# A nanobody against a DUF4180 domain-containing protein

The target was a DUF4180 domain-containing protein from Hyphomicrobiales, possibly a single domain of a longer chain.

Target sequence: MPDLVFDPDGPIIARDGDVNDFISAGWDAGADRLVIPVSRLAPEFFKLSTGLAGAVLQKCTNYNFRVAIVGDIAVHTDKSGPLRDFVYESNKRGDVRFVASMGEL

Its site was mostly helical, with N20, I23, S24, W27, D28 and A29 on one stretch, K59, N62 and Y63 on another, and G30 and N64 in loops. The binder was a nanobody of 126 residues.

Starting sequence: EVQLVESGGGLVQAGDSLRLSCTASGRTSDINAMAWFRQAPGKEREFVSVIPLEVGGTDYADSVRGRFSISADSAKNTVYLQMNSLKPEDTAVYYCAVITGYPRPGRVTTSDVDHWGQGTQVTVSS

Modelled complex:
């Protein structure tokens, strides 16, 4: 079940439509999971009130991809209880995982 | 309802190329992917190629990979199939198909299809 691991350097997902290139690459690679470094996500992704995380992640799962978001997100979770709860529940389900490093996958 | 209009079929010789097109009209907002299937005489309808319209990835049956190319013009709800290096075994009725679900690469079957076109005949003589 192949992962597609995205380069930490590259275009940022700042709007719903920005994830389309990630999904397209996953389709072309025949991947089951998209591994997205935190550096490819705008800070607005981690602010739940923007709706960006919901829109991006729902689109990925609609196209049958699991998602792993890799990197240190403490700067975001330390200041947002709702985000901590979201990350905890997401990791518990497992179809979208937030991990500090590639080794945790 | 969705209507599909296919064109581009014909009689050609082995080694030739053809380009099929299919335009969807009507209630098109729910279309997530368009695909081509084909059916040779006495055989079941088989997958040829698929393209999700929003994200633009592509997939192909192994028998056509490298020879056929699918593309789309999302603004016109039109899908194309460029068929190069045609062989007699490519002879079939080719069907345009609409998928309103979210198909997976490598797993597209007739059960994913919500609407079919009428088909266009492609005949490749040796």
């Amino acid at each position: 079940m192949p992962d597609l691991v995205f380069d930490p350097d590259g275009p940022i997902i700042a709007r719903d439509g920005d994830v389309n290139d990630f999904i397209s690459a996953g389709w072309d690679a025949g991947a089951d999971r998209l591994v997205i470094p935190v550096s490819r996500l705008a800070p607005e992704f981690f602010k739940l009130s923007t709706g960006l995380a919901g829109a991006v992640l729902q689109k990925c799962t609609n196209y049958n991809f699991r998602v792993a978001i890799v990197g240190d997100i403490a700067v975001h979770t330390d200041k947002s209880g709702p985000l901590r709860d979201f990350v905890y529940e997401s990791n518990k389900r497992g179809d979208v995982r937030f991990v500090a490093s590639m080794g945790e996958l | 309802e969705v209507q599909l209009v296919e064109s581009g079929g014909g009689l050609v010789q082995a080694g030739d190329s053809l380009r099929l097109s299919c335009t969807a009209s009507g209630r098109t907002s729910d279309i997530n992917a368009m695909a081509w299937f084909r059916q040779a005489p006495g055989k079941e309808r088989e997958f040829v190629s698929v393209i999700p319209l929003e994200v633009g990835g592509t997939d192909y049956a192994d028998s056509v990979r490298g020879r056929f190319s699918i593309s789309a013009d999302s603004a016109k709800n039109t899908v194309y199939l460029q068929m190069n290096s045609l062989k007699p075994e490519d002879t079939a009725v080719y069907y345009c198909a609409v998928i309103t679900g979210y198909p997976r690469p490598g797993r597209v079957t007739t059960s994913d299809v919500d609407h079919w076109g009428q088909g266009t005949q492609v005949t490749v003589s040796s």

We will number both chains sequentially, without an antibody numbering scheme. All the structures and outcomes here were computed, and none was measured.

At the start, the binder's CDR2 set P52 against target W27, and V55 against N20, I23 and Y63. Its E54 formed a salt bridge with target K59, and the backbone of T58 hydrogen-bonded to D28. From CDR3, P103 and P105 rested on W27, Y102 met N62, Y63 and N64, and R104 hydrogen-bonded to N64. Each design was compared with its parent, the best one up to that point.

## Around target W27

With D59Q in CDR2, predicted binding was essentially unchanged. The aspartate had only grazed target W27, whereas glutamine lay against it and hydrogen-bonded to its backbone. Binder P105 also reached target F65. The extra contacts brought no clear benefit, so the parent stayed.

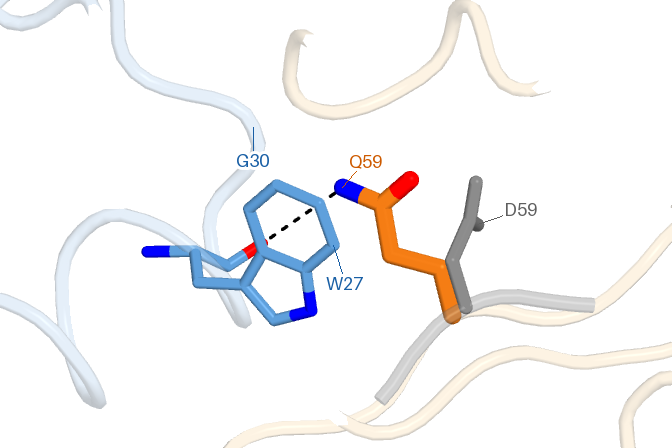
D59Q beside target W27 and G30, with the old side chain gray, the new one orange and target residues blue. Here and below, any dashes link polar atoms that lie close in one sampled model; the text follows the consensus of the predictions, so the two can differ.

D59N/R104L was predicted to bind worse. Asparagine also found the backbone of W27, but leucine in CDR3, though still touching target N64, could not make arginine's hydrogen bond to it. That loss may have mattered, although the two mutations were not separated.

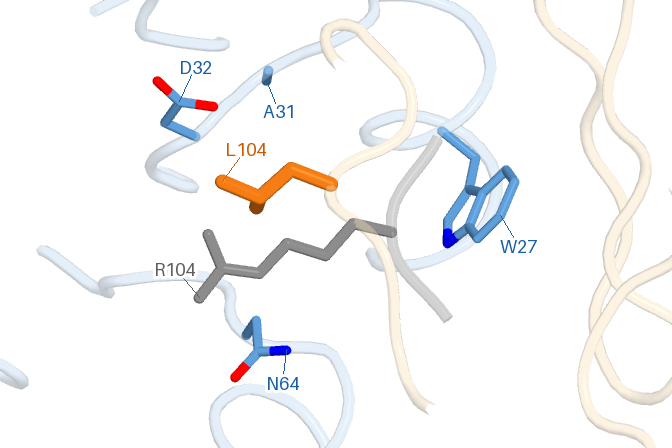
R104L with target W27, A31, D32 and N64.

Predicted binding was stronger with G57A/P105R, which became the parent. Glycine had skimmed target S24, W27 and D28, and alanine now settled against W27. Arginine kept proline's contact with W27 and added hydrogen bonds to the backbone of W27 and D28, plausibly because its long side chain can offer donors to exposed carbonyls. Elsewhere, the binder's E54 backbone bonded to target N20, and Y102 traded its backbone bond to N64 for a hydrogen bond to N62. We can credit only the pair.

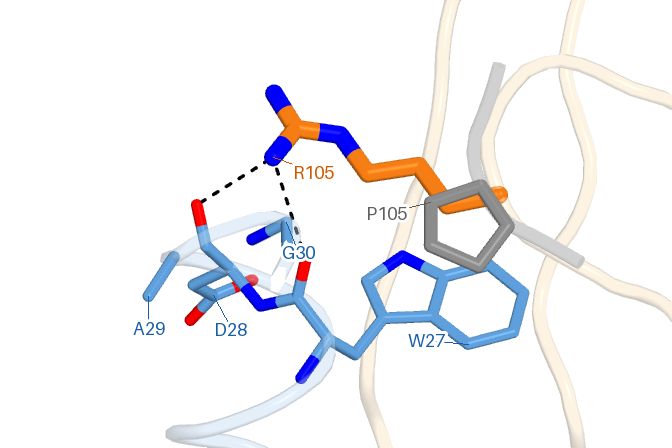
P105R with target W27, D28, A29 and G30.

## The CDR3 flank and the loop contacts

T110E was predicted to be harmless, but no help, and was left behind. Neither threonine nor glutamate at this CDR3 position made lasting contact with the target, which probably explains the indifference.

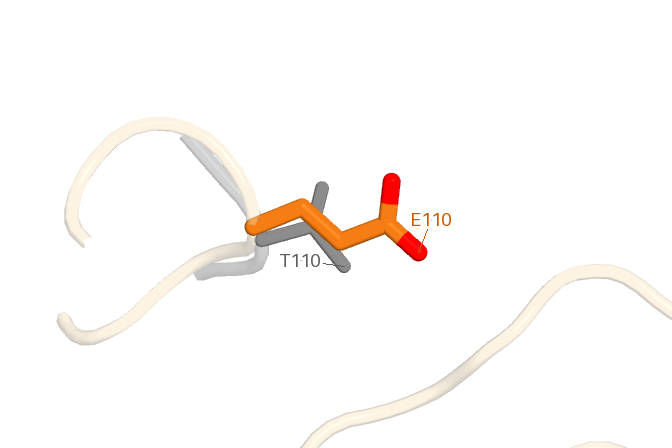
T110E, with no target residue near enough to draw.

T58I/D59S was predicted to bind far worse. In the parent, the T58 backbone hydrogen-bonded to target W27, and D59 leaned on that same residue. The mutant could not be placed reliably on the target, so we have no new contacts to explain the drop.

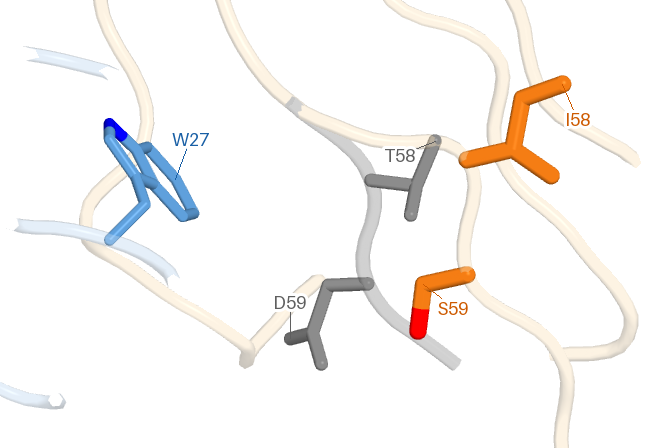
T58I/D59S near target W27.

For P103W/R104S, predicted binding was much weaker. Proline had sat against target W27 and arginine against N64, and the mutant's position was too uncertain to interpret. Replacing a small, rigid proline with tryptophan while shortening its neighbour may have upset the shape of CDR3.

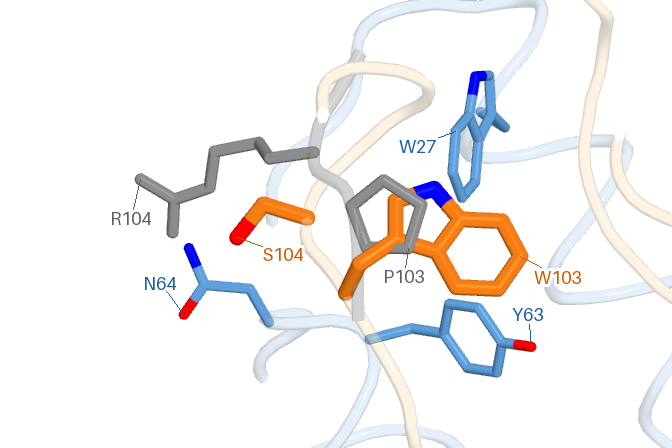
P103W/R104S with target W27, Y63 and N64.

## Either side of target Y63

V55Y was predicted to be very harmful. Valine had nestled among target N20, I23 and Y63, and tyrosine left the model without a dependable binding arrangement. A large ring may simply not have fitted there.

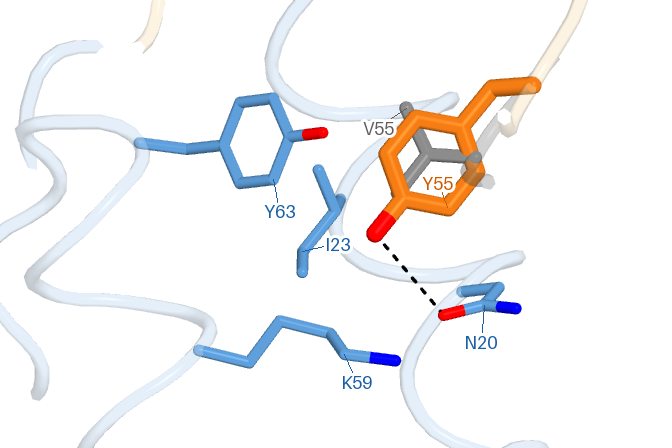
V55Y with target N20, I23, K59 and Y63.

Y102F/R104K was predicted to bind worse than the parent. Phenylalanine still lay against target N62 and Y63, and lysine still touched N64, but the hydrogen bond to N62 was gone. The missing tyrosine hydroxyl is a reasonable suspect, though lysine may have contributed.

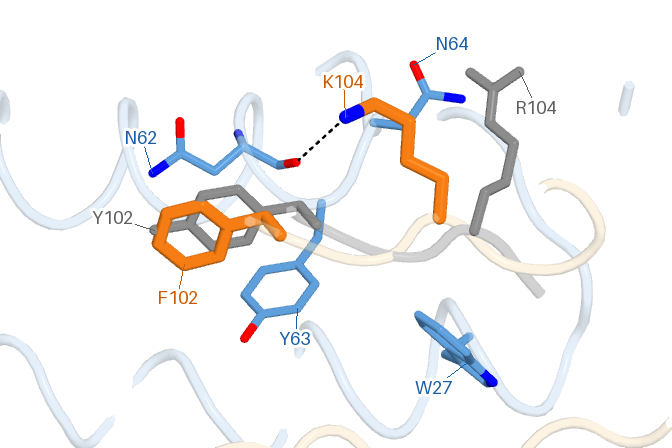
Y102F/R104K with target W27, N62, Y63 and N64.

V55I was predicted to bind better and was carried forward. Isoleucine touched the same target residues as valine, N20, I23 and Y63. Its one extra carbon presumably filled the space more snugly while keeping a branched, nonpolar shape.

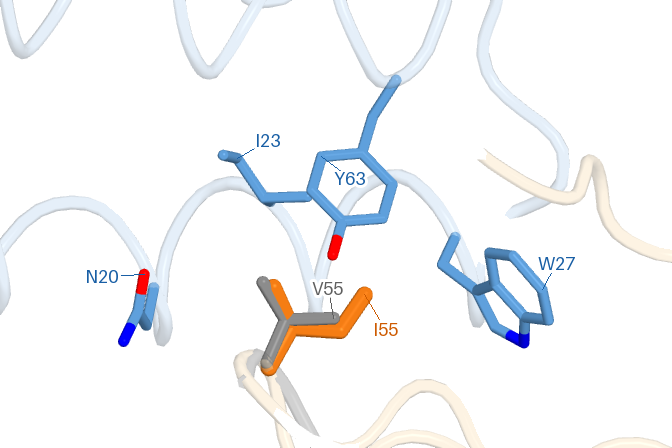
V55I with target N20, I23, W27 and Y63.

## CDR2 across the helices

P52L was predicted to be helpful, giving us a new parent. Proline had touched only target W27, while leucine reached both W27 and Y63, a sensible place for a nonpolar side chain. Binder I55 gained contact with S24, and Y102 recovered its backbone bond to N64.

There were losses too. E54 gave up its backbone bond to N20 and its close packing with K59, though the salt bridge survived, and P103 left W27. Spanning the two aromatic residues seems to have outweighed these.

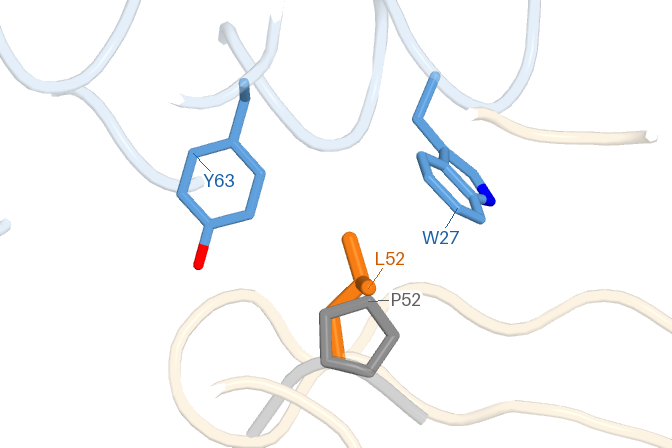
P52L with target W27 and Y63.

A57P made little difference to predicted binding. Proline kept alanine's contact with target W27 and added S24, so there seemed to be room for its ring. With no clear gain, alanine stayed.

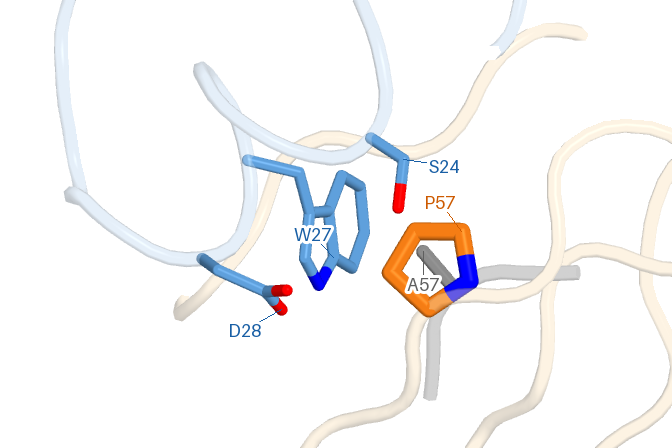
A57P with target S24, W27 and D28.

## The polar contacts

Predicted binding weakened with Y102F/R105F. At 102, phenylalanine preserved the packing with target N62 and Y63 and the backbone bond to N64, but again lost the hydrogen bond to N62. At 105, it still touched W27, but lost arginine's contact with D28 and its bonds to the backbone of both. Nonpolar contact apparently could not replace those bonds, though we cannot say which mutation cost more.

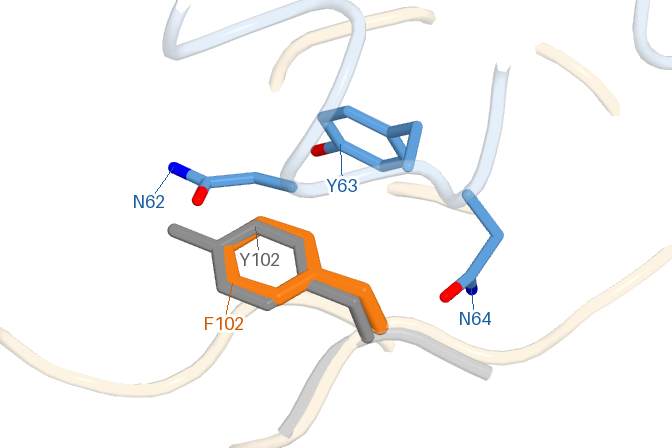
Y102F with target N62, Y63 and N64.

E54W/I55V was predicted to bind much worse. The salt bridge to target K59 disappeared, and tryptophan merely brushed N20. Valine held on to I23, S24 and Y63 but lost N20, while binder Y102 lost its backbone bond to N64. Losing the charge pair probably hurt, but this design also undid the earlier move to isoleucine.

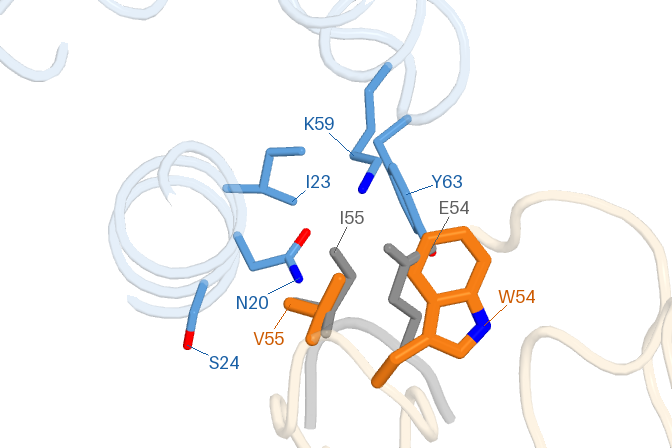
E54W/I55V with target N20, I23, S24, K59 and Y63.

## The CDR2 face

With I55D, predicted binding fell sharply. Isoleucine had sat among target N20, I23, S24 and Y63, and the aspartate variant had no trustworthy placement. Burying a charge beside I23 and Y63 would probably be costly.

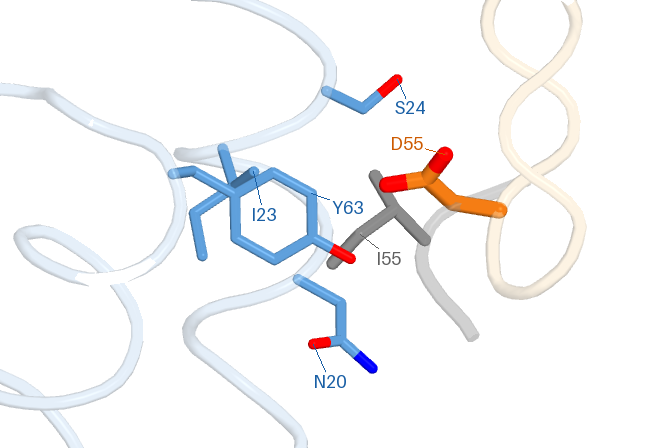
I55D with target N20, I23, S24 and Y63.

I55F was predicted to be harmful. Phenylalanine kept target N20, I23 and Y63, but exchanged S24 for K59. Taken with the tyrosine result, this suggests that shape mattered here as well as nonpolar character.

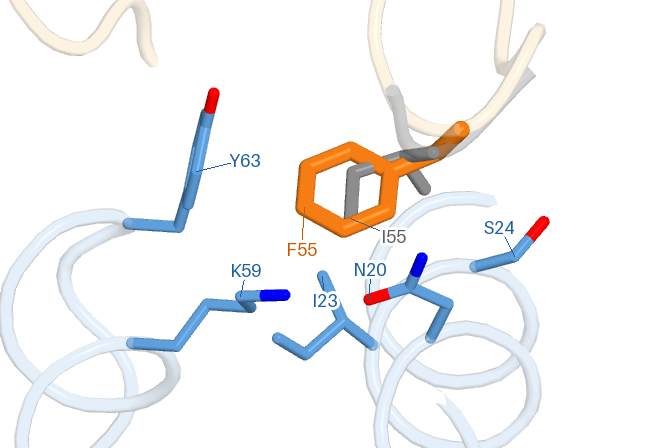
I55F with target N20, I23, S24, K59 and Y63.

D59E was predicted to bind about as well as the parent and was not kept. Both acids only grazed target W27, so the extra length apparently found nothing useful.

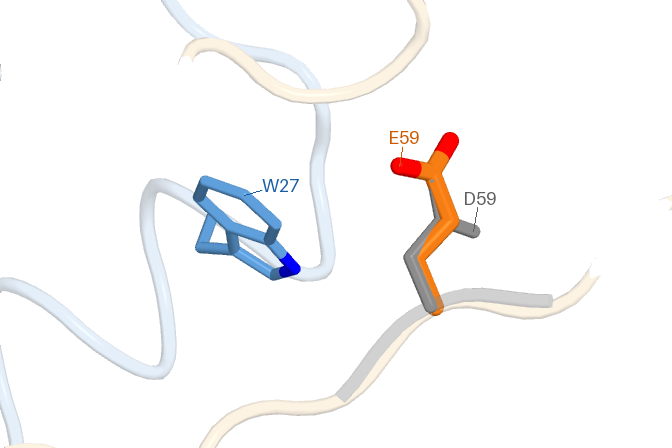
D59E beside target W27.

L52Y gave far weaker predicted binding. Tyrosine touched target W27 and Y63 just as leucine had, and binder N32 gained a hydrogen bond to Y63. However, I55 lost S24, and Y102 lost its hydrogen bond to N62. The bulkier ring may have nudged both loops out of place.

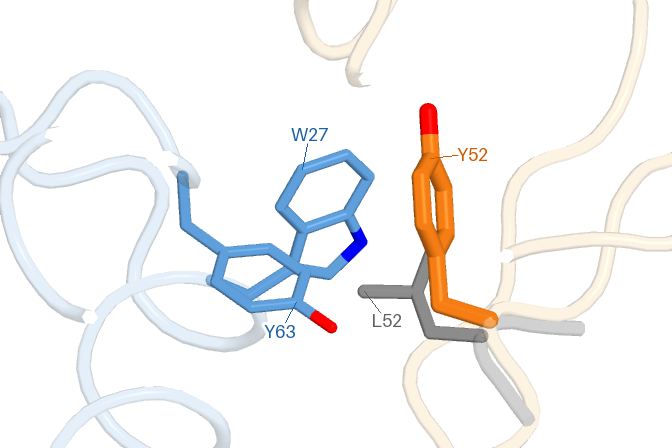
L52Y with target W27 and Y63.

## The whole interface

The best design carried P52L/V55I/G57A/P105R. It was predicted to bind far better than the starting nanobody, and its interface was modelled with confidence.

Final sequence: EVQLVESGGGLVQAGDSLRLSCTASGRTSDINAMAWFRQAPGKEREFVSVILLEIGATDYADSVRGRFSISADSAKNTVYLQMNSLKPEDTAVYYCAVITGYPRRGRVTTSDVDHWGQGTQVTVSS

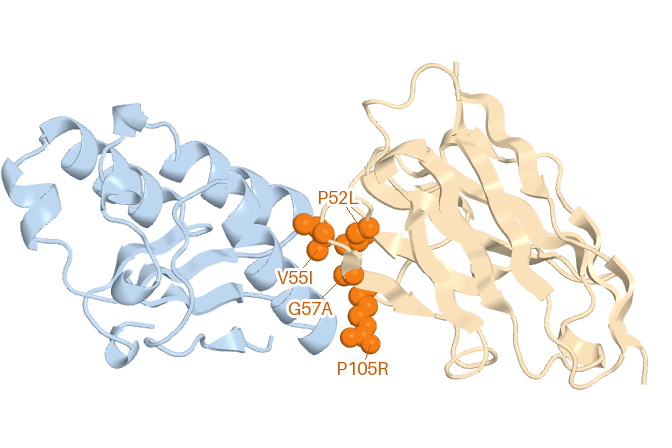
The final complex, with the target pale blue, the binder pale orange and the side chains changed from the start as orange spheres.

So what did this target want? The predictions favored medium-sized, branched, nonpolar side chains at the centre: binder L52 spanning target W27 and Y63, and I55 among N20, I23, S24 and Y63. A compact residue at 57, alanine or proline, suited W27.

Around that centre, they favored E54 paired with target K59, Y102 hydrogen-bonding to N62, and R105 reaching the backbone of W27 and D28, although each was changed only alongside another mutation. The same caution applies to keeping T58, with its backbone bond to W27, and P103 and R104, the latter against N64. Single changes at 59 and 110 mattered little.

The predictions argued against tyrosine at 52, an aromatic ring or aspartate at 55, and trading the surrounding polar contacts for nonpolar bulk.